Changing a minibinder against a TIGR01244 family protein

The target was a TIGR01244 family protein from Gammaproteobacteria, possibly a single domain of it.

Target sequence: MDIKELEPGFSICHAIYPSDMAELKSRGFRAIICNRMPGEAEDHVDDAELRQAAKAIGIEWVEIPVTPGEYTPEAVEAFGVAIETLPTPILAFCRSGRRAVSLWIHNQMQQATCDIGPLLQAAHAAGHDLHEQKDTFIKR

The starting binder, 77 residues long: SAEELAEHKRRVARWLLRRAAADYSEAEGLLRLARRVLEIAREKGLEGFEEVERELERVAEGYERWRAEEERRQRGQ

A model of the two together, with the target as the first chain:
Amino acid sequence: MDIKELEPGFSICHAIYPSDMAELKSRGFRAIICNRMPGEAEDHVDDAELRQAAKAIGIEWVEIPVTPGEYTPEAVEAFGVAIETLPTPILAFCRSGRRAVSLWIHNQMQQATCDIGPLLQAAHAAGHDLHEQKDTFIKR
Amino acid sequence: SAEELAEHKRRVARWLLRRAAADYSEAEGLLRLARRVLEIAREKGLEGFEEVERELERVAEGYERWRAEEERRQRGQ
């Protein structure tokens, strides 16, 4: 697993498997946000199996599915509420982690908690170069 | 405006509740978030959430019945 912390208590990752849950628990993770769309993982483990594995080991689970590049106001707000409500540390994942980091930037910009430059730098350090999408994060 | 914010919060809560009602196996986390959205709306003094609160209660009750039945089925295996 290639887990990247974006801020204290919040990390992102690529796709995970049920066998990863014991390691996630041992690292101290208390909650998982899944950003994949239903049925997206054709040849991967079903998200229902991941949810059951998390529940079995006491890790909180929520699904906030988004289509890549389509970050609706409802999903962005639900993601922000999840970060504020779920026990920390939180792991958010999708196939590559790009949707998770994009939702995080959208939420940070809505809260006006950080300038876009540092957010794009944090995303880049996490392996996601989002500089060409800068204008999509800046609300009018 | 306060009404625009309230309508946005109603949309978010309804979206979460519709998903929870459509698949109770996902509902625990979704219900937690929906309750938090309504709590935030209340803290901000927003109004017009009576119907969404009733929907939350209905979905939560359906989830609890589903969970009890699911636990019985798993113990029977």
């Amino acid at each position: 697993m290639d887990i990247k912390e974006l801020e204290p208590g919040f990390s992102i990752c690529h796709a995970i498997y049920p066998s990863d849950m014991a390691e996630l628990k041992s690292r101290g993770f208390r909650a998982i946000i899944c950003n994949r769309m239903p049925g997206e993982a054709e040849d991967h483990v079903d998200d229902a199996e991941l949810r059951q594995a998390a529940k079995a080991i006491g890790i909180e689970w929520v699904e906030i599915p988004v289509t890549p590049g389509e970050y609706t106001p409802e999903a962005v707000e639900a993601f922000g509420v999840a970060i504020e409500t779920l026990p920390t540390p939180i792991l958010a994942f999708c196939r590559s982690g790009r949707r998770a980091v994009s939702l995080w930037i959208h939420n940070q910009m809505q809260q006006a908690t950080c300038d876009i430059g540092p957010l794009l730098q944090a995303a880049h350090a996490a392996g996601h170069d989002l500089h060409e999408q800068k204008d999509t994060f800046i609300k009018r | 405006s306060a009404e625009e914010l309230a309508e946005h919060k109603r949309r978010v809560a309804r979206w979460l509740l519709r998903r929870a009602a459509a698949d109770y196996s996902e509902a625990e986390g979704l219900l937690r978030l929906a309750r938090r959205v309504l709590e935030i709306a209340r803290e901000k003094g927003l109004e017009g959430f009576e119907e969404v609160e009733r929907e939350l209660e209905r979905v939560a009750e359906g989830y609890e019945r589903w969970r009890a039945e699911e636990e019985r089925r798993q113990r029977g295996q």

The site on the target combined a helix bearing P73, E74, E77, A78, V81 and T85 with a strand and loop running from E60 to P65, and nearby R51. The binder met this mix of nonpolar and charged side chains with its first two helices and the loop between them. All structures and binding effects described here were predicted by computation, not measured. Each mutant was made from, and compared with, the best binder so far, called the reference.

1. Changing E to A at position 26, in the binder's loop, was predicted to be strongly advantageous. The glutamate had formed a salt bridge with target R51 but also sat near the negative charge of target E63. Alanine still rested against R51, and an unfavorable approach of binder E28 to target E60 also disappeared. Reduced repulsion may have been part of the benefit. This mutant became the reference.

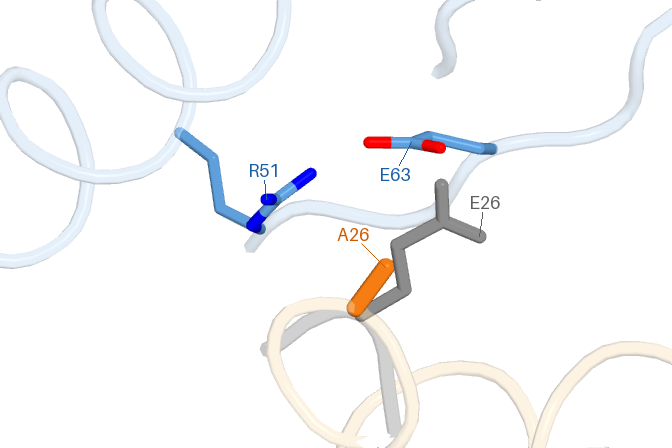
E to A at position 26, with the old side chain gray, the new one orange, and target R51 and E63 blue. Only one of the repeated predictions is pictured each time, with dashes for its possible hydrogen bonds; some don't hold up in repeat predictions, and the text doesn't count them.

2. A to S at position 26 was predicted to be severely damaging. Both residues lay against target R51, so the contacts did not explain the difference. Since serine is also uncharged, the absence of charge could not fully account for alanine's advantage.

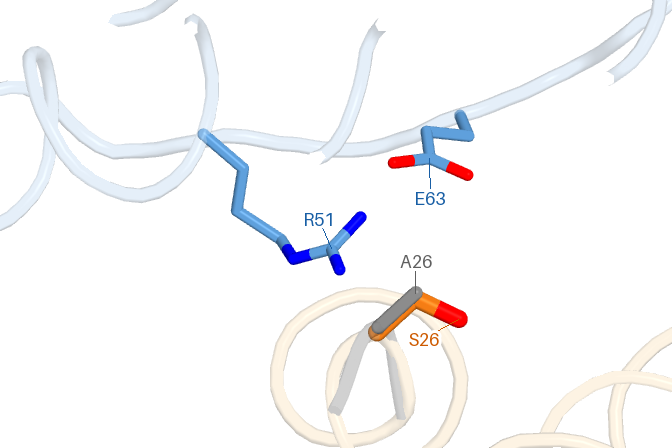
A to S at position 26, beside target R51 and E63.

3. Together, D to A at position 23 and L to F at position 33 were predicted to be very damaging. Binder D23, in the loop, had only grazed target R51, while L33, on the second helix, had covered target V62, V81, A82 and T85. The mutant could not be placed reliably on the target. The ring may have been too bulky, but neither change was tested alone.

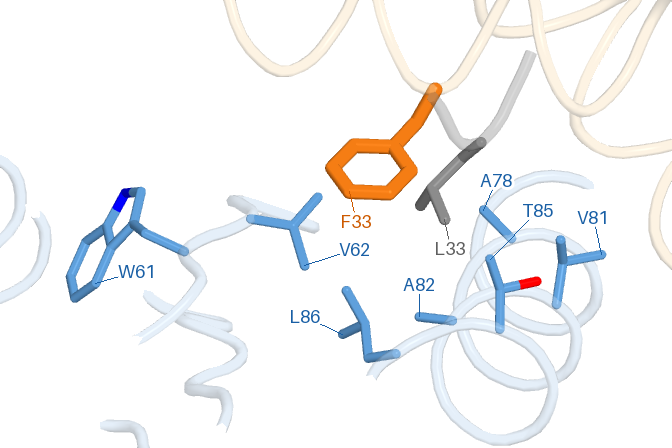
L to F at position 33, among target V62, V81, A82 and T85.

4. L to R at position 33 was predicted to be highly damaging, and no dependable complex emerged. Arginine would have brought a long, charged side chain onto the largely nonpolar patch around target V62 and V81, probably a poor match.

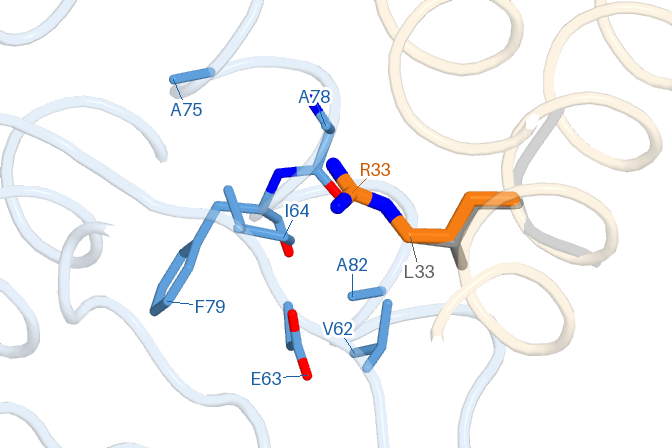
L to R at position 33, near target V62, I64, A78 and A82.

5. D to Q at position 23 was predicted to be advantageous. Aspartate had brushed target R51, and glutamine lightly touched both R51 and E63. Elsewhere, binder L16 gained contact with target A78, while binder L33 lost target V62. Removing a negative charge near E63 may have helped, and the change was carried forward.

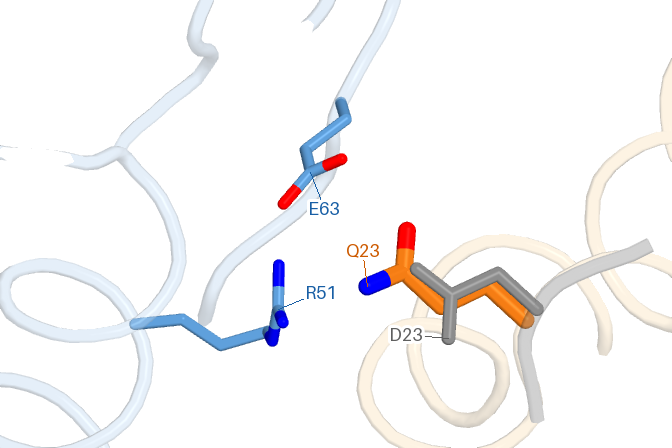
D to Q at position 23, beside target R51 and E63.

6. On the first helix, K to E at position 9 was predicted to be strongly damaging. Lysine had formed a salt bridge with target E77, whereas glutamate put a like charge beside it. Turning attraction into repulsion was the likely cost.

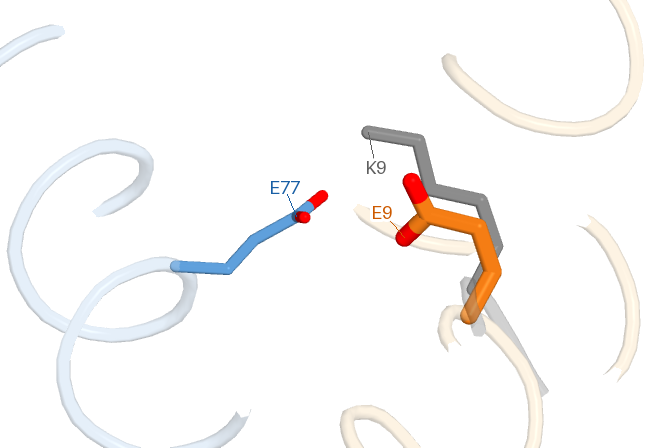
K to E at position 9, opposite target E77.

7. The pairing of H to F at position 8 with L to A at position 33 was predicted to be advantageous. Histidine had touched target P73, and phenylalanine extended across E74 and E77 as well. Alanine kept target V81 but gave up A82 and T85. Meanwhile binder L30 met target V62, the backbone of binder G29 hydrogen-bonded to target E60, and binder Q23 settled against target R51, which lost its hydrogen bond to the backbone of binder S25. The smaller residue may have let the second helix sit differently, though the credit could not be divided. Both changes entered the reference.

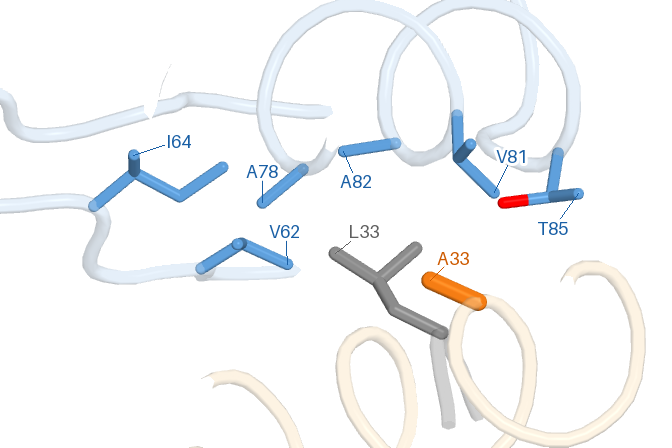
L to A at position 33, with target V62, V81, A82 and T85.

8. F to I at position 8, with E to Q at position 70, was predicted to be severely damaging. Binder F8 had spanned target P73, E74 and E77, while E70, on the third helix, scarcely reached target K55. The mutant's placement was uncertain. Losing the broad ring seemed the likelier cause, but was not isolated.

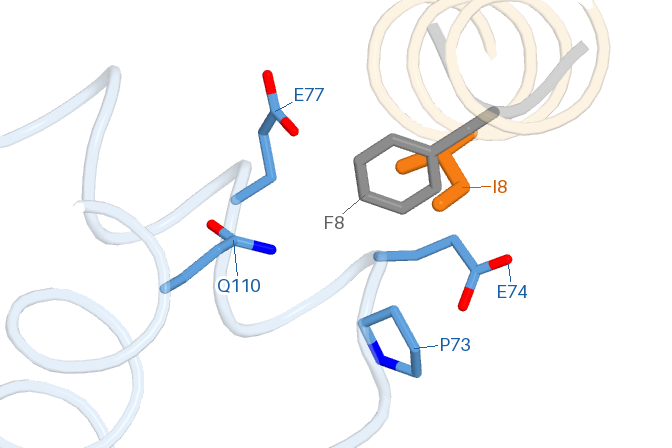
F to I at position 8, near target P73, E74 and E77.

9. L to K at position 16 was predicted to be very damaging. This first-helix leucine had rested on target A78, and with lysine no convincing arrangement was found. A small nonpolar partner would probably do little to offset the cost of burying a charge.

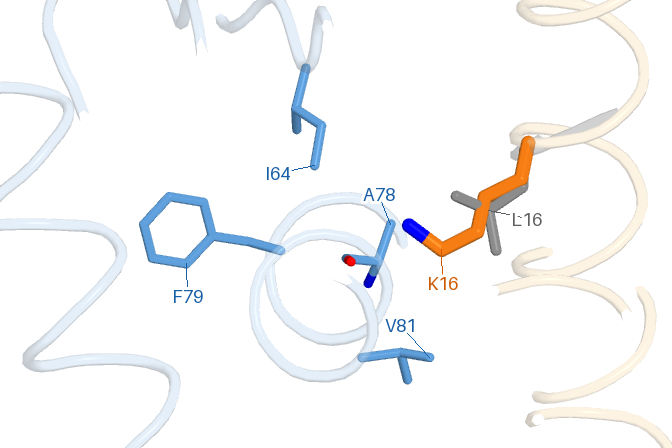
L to K at position 16, facing target I64, A78 and V81.

10. Changing V to A at position 37, on the second helix, was predicted to be highly damaging. Valine had leaned on target V81, and alanine may have been too short to preserve that hydrophobic contact. The modelled complex was too uncertain to confirm this.

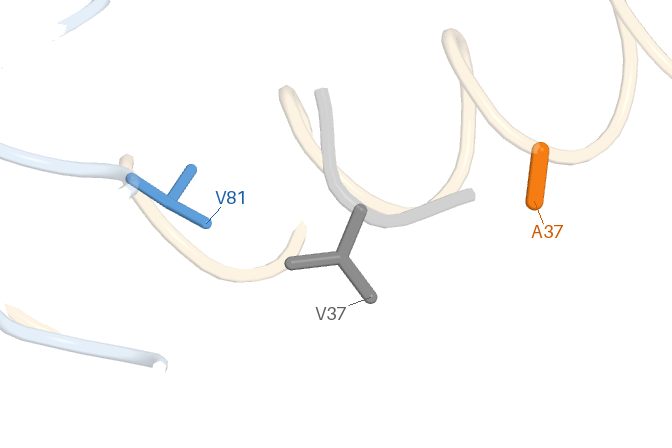
V to A at position 37, beside target V81.

11. A to N at position 33 was predicted to be strongly damaging. Alanine had sat against target V81, while the mutant had no trustworthy fit. As with arginine earlier, a polar group probably suited this surface poorly, since it would shed water without good replacement hydrogen bonds.

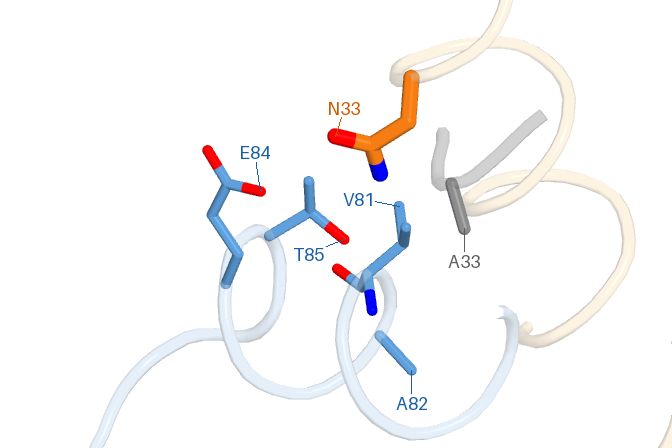
A to N at position 33, near target V81, A82 and T85.

12. G to E at position 29, early in the second helix, was predicted to be severely damaging. Glycine's backbone had hydrogen-bonded to target E60. The mutant could not be positioned with confidence, perhaps because it added both bulk and negative charge next to that glutamate.

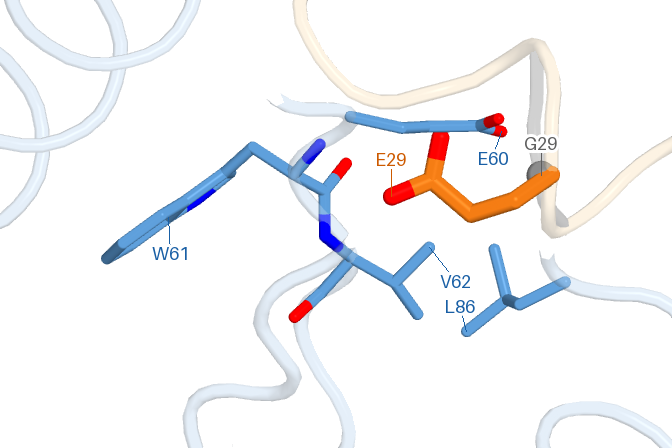
G to E at position 29, by target E60, W61 and V62.

13. Combining Q to F at position 23 with E to L at position 70 was predicted to be very damaging. Glutamine had lain against target R51, and glutamate had skimmed target K55. Hydrophobic replacements may have suited these charged neighbors poorly, but there was no reliable structure and neither change could be singled out.

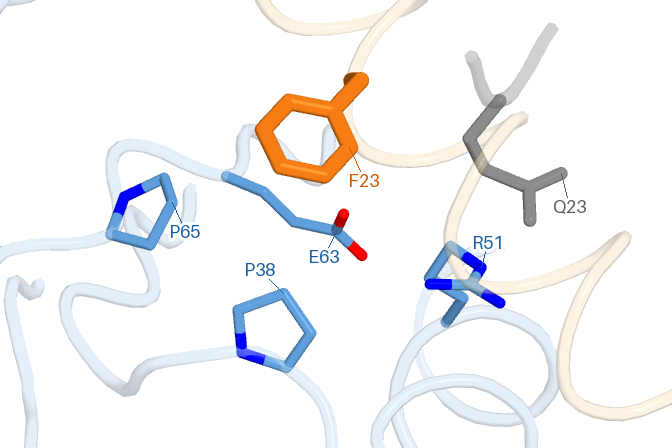
Q to F at position 23, near target R51, E63 and P65.

14. R to L at position 19, plus Q to L at position 23, was predicted to be highly damaging. Binder R19, on the first helix, had contacted target P65, and Q23 had contacted target R51. The new contacts could not be established. This mutant and the previous one both made position 23 hydrophobic, which suggested, without proving, a preference for polarity there.

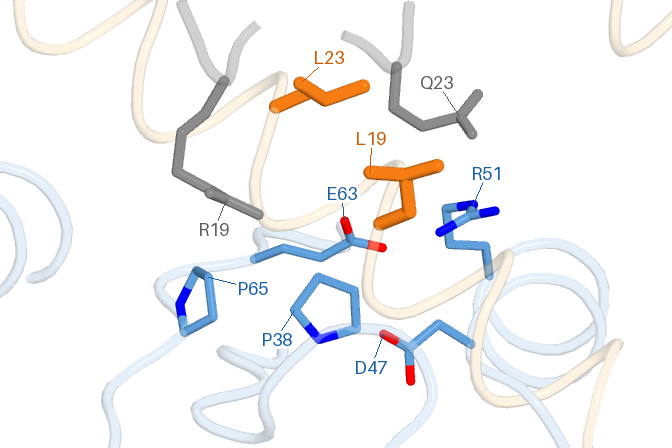
R to L at position 19 and Q to L at position 23, with target R51, E63 and P65.

15. V to F at position 37 was predicted to be strongly damaging. Valine's contact with target V81 gave way to an ill-defined complex. Taken with the alanine mutant, this implied a narrow size preference that nonpolar character alone could not satisfy.

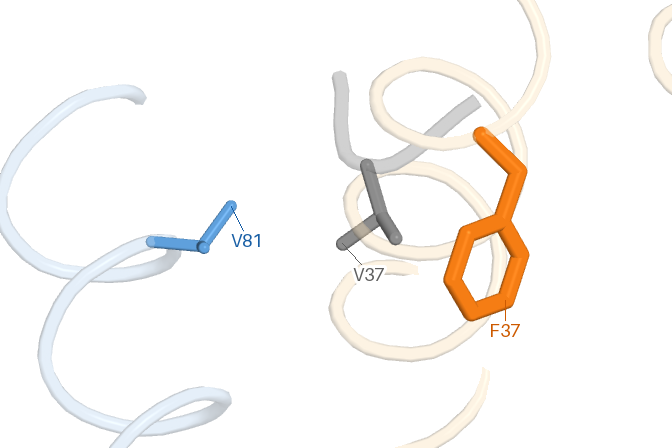
V to F at position 37, beside target V81.

16. L to M at position 16 and R to F at position 19 were together predicted to be tolerated, with essentially no net effect. Methionine kept target A78 and reached V81, while phenylalanine lay on target P65 as arginine had. Binder W15 also gained P65, but binder A33 lost V81. Nonpolar packing seemed to have been redistributed, and the reference stayed unchanged.

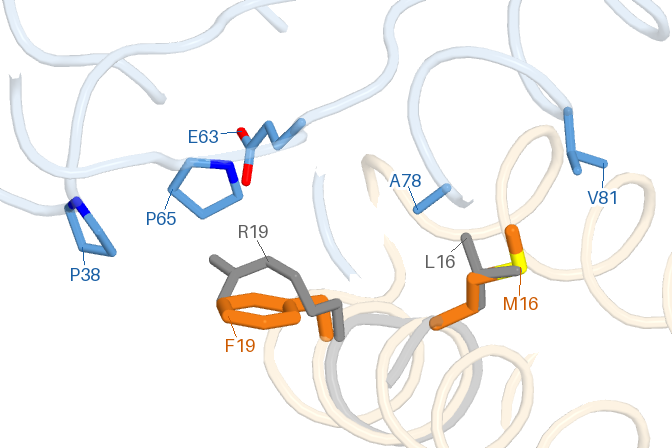
L to M at position 16 and R to F at position 19, with target P65, A78 and V81.

17. R to F at position 11, alongside L to W at position 30, was predicted to be severely damaging. On the first helix, R11 had formed a salt bridge with target E74, and on the second, L30 had fitted against target V62. No credible placement resulted. The lost charge pair, crowding by tryptophan, or both could have been responsible.

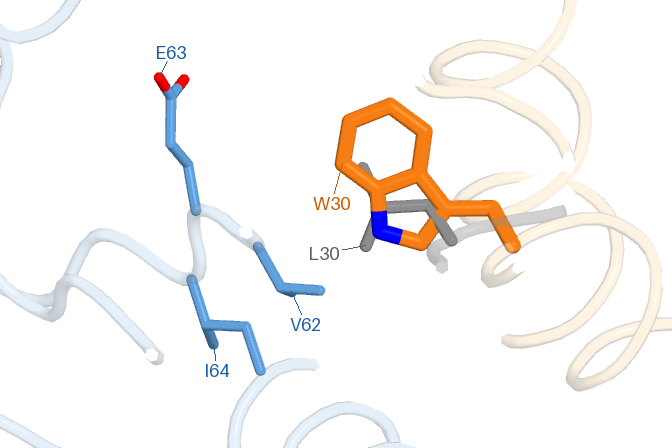
L to W at position 30, against target V62, E63 and I64.

18. On the second helix, E to L at position 28 with L to I at position 30 was predicted to be very damaging. Binder E28 had made only glancing contact with target E60, while L30 had met target V62. Isoleucine branches closer to the backbone and may have fitted less well, but the uncertain complex and paired changes left the cause open.

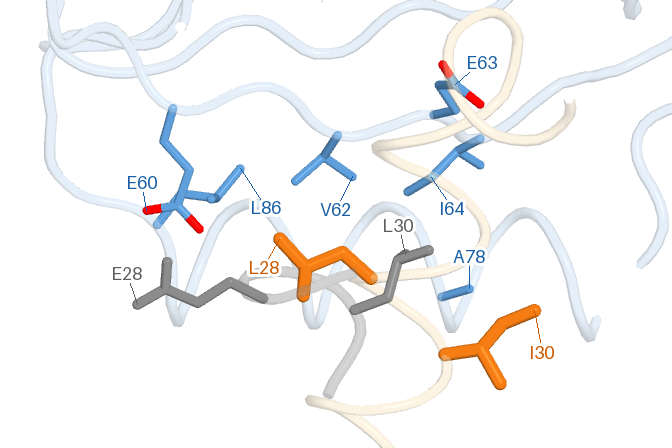
E to L at position 28 and L to I at position 30, near target E60 and V62.

The best design was mutant 7, predicted to be far better than the start. It carried H to F at position 8, D to Q at position 23, E to A at position 26 and L to A at position 33.

Final sequence: SAEELAEFKRRVARWLLRRAAAQYSAAEGLLRAARRVLEIAREKGLEGFEEVERELERVAEGYERWRAEEERRQRGQ

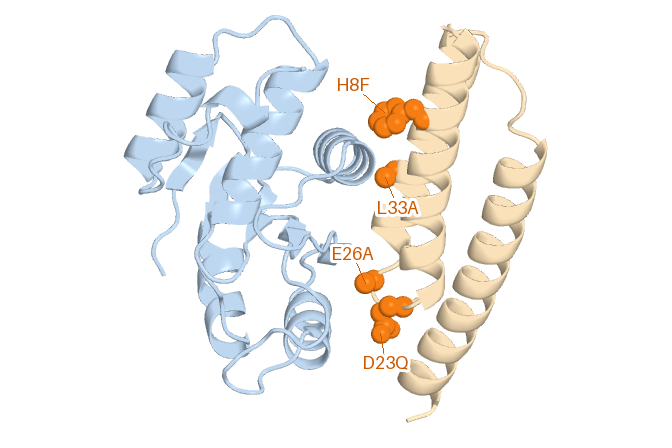
The final complex, with the target pale blue, the binder pale orange and side chains that differ from the start as orange spheres.

On the binder's first helix, the predictions favored nonpolar packing flanked by positive charge. F8, V12, W15 and L16 covered the target helix from P73 to A78, while binder K9 and R11 paired with target E77 and E74. Binder R19 lay on target P65, and phenylalanine there was tolerated together with methionine at 16. In the loop, the favored residues were neutral glutamine at 23 and, specifically, alanine at 26.

On the second helix, the predictions favored a close fit: glycine at 29 beside target E60, leucine at 30 on target V62, and alanine at 33 (introduced with F8) and valine at 37 on target V81. Binder R32 and R36, never varied, added salt bridges to target E60 and E84. The predictions argued against acidic side chains facing the target's glutamates, lysine at 16, polar or charged residues at 33, and either shrinking or enlarging the valine at 37.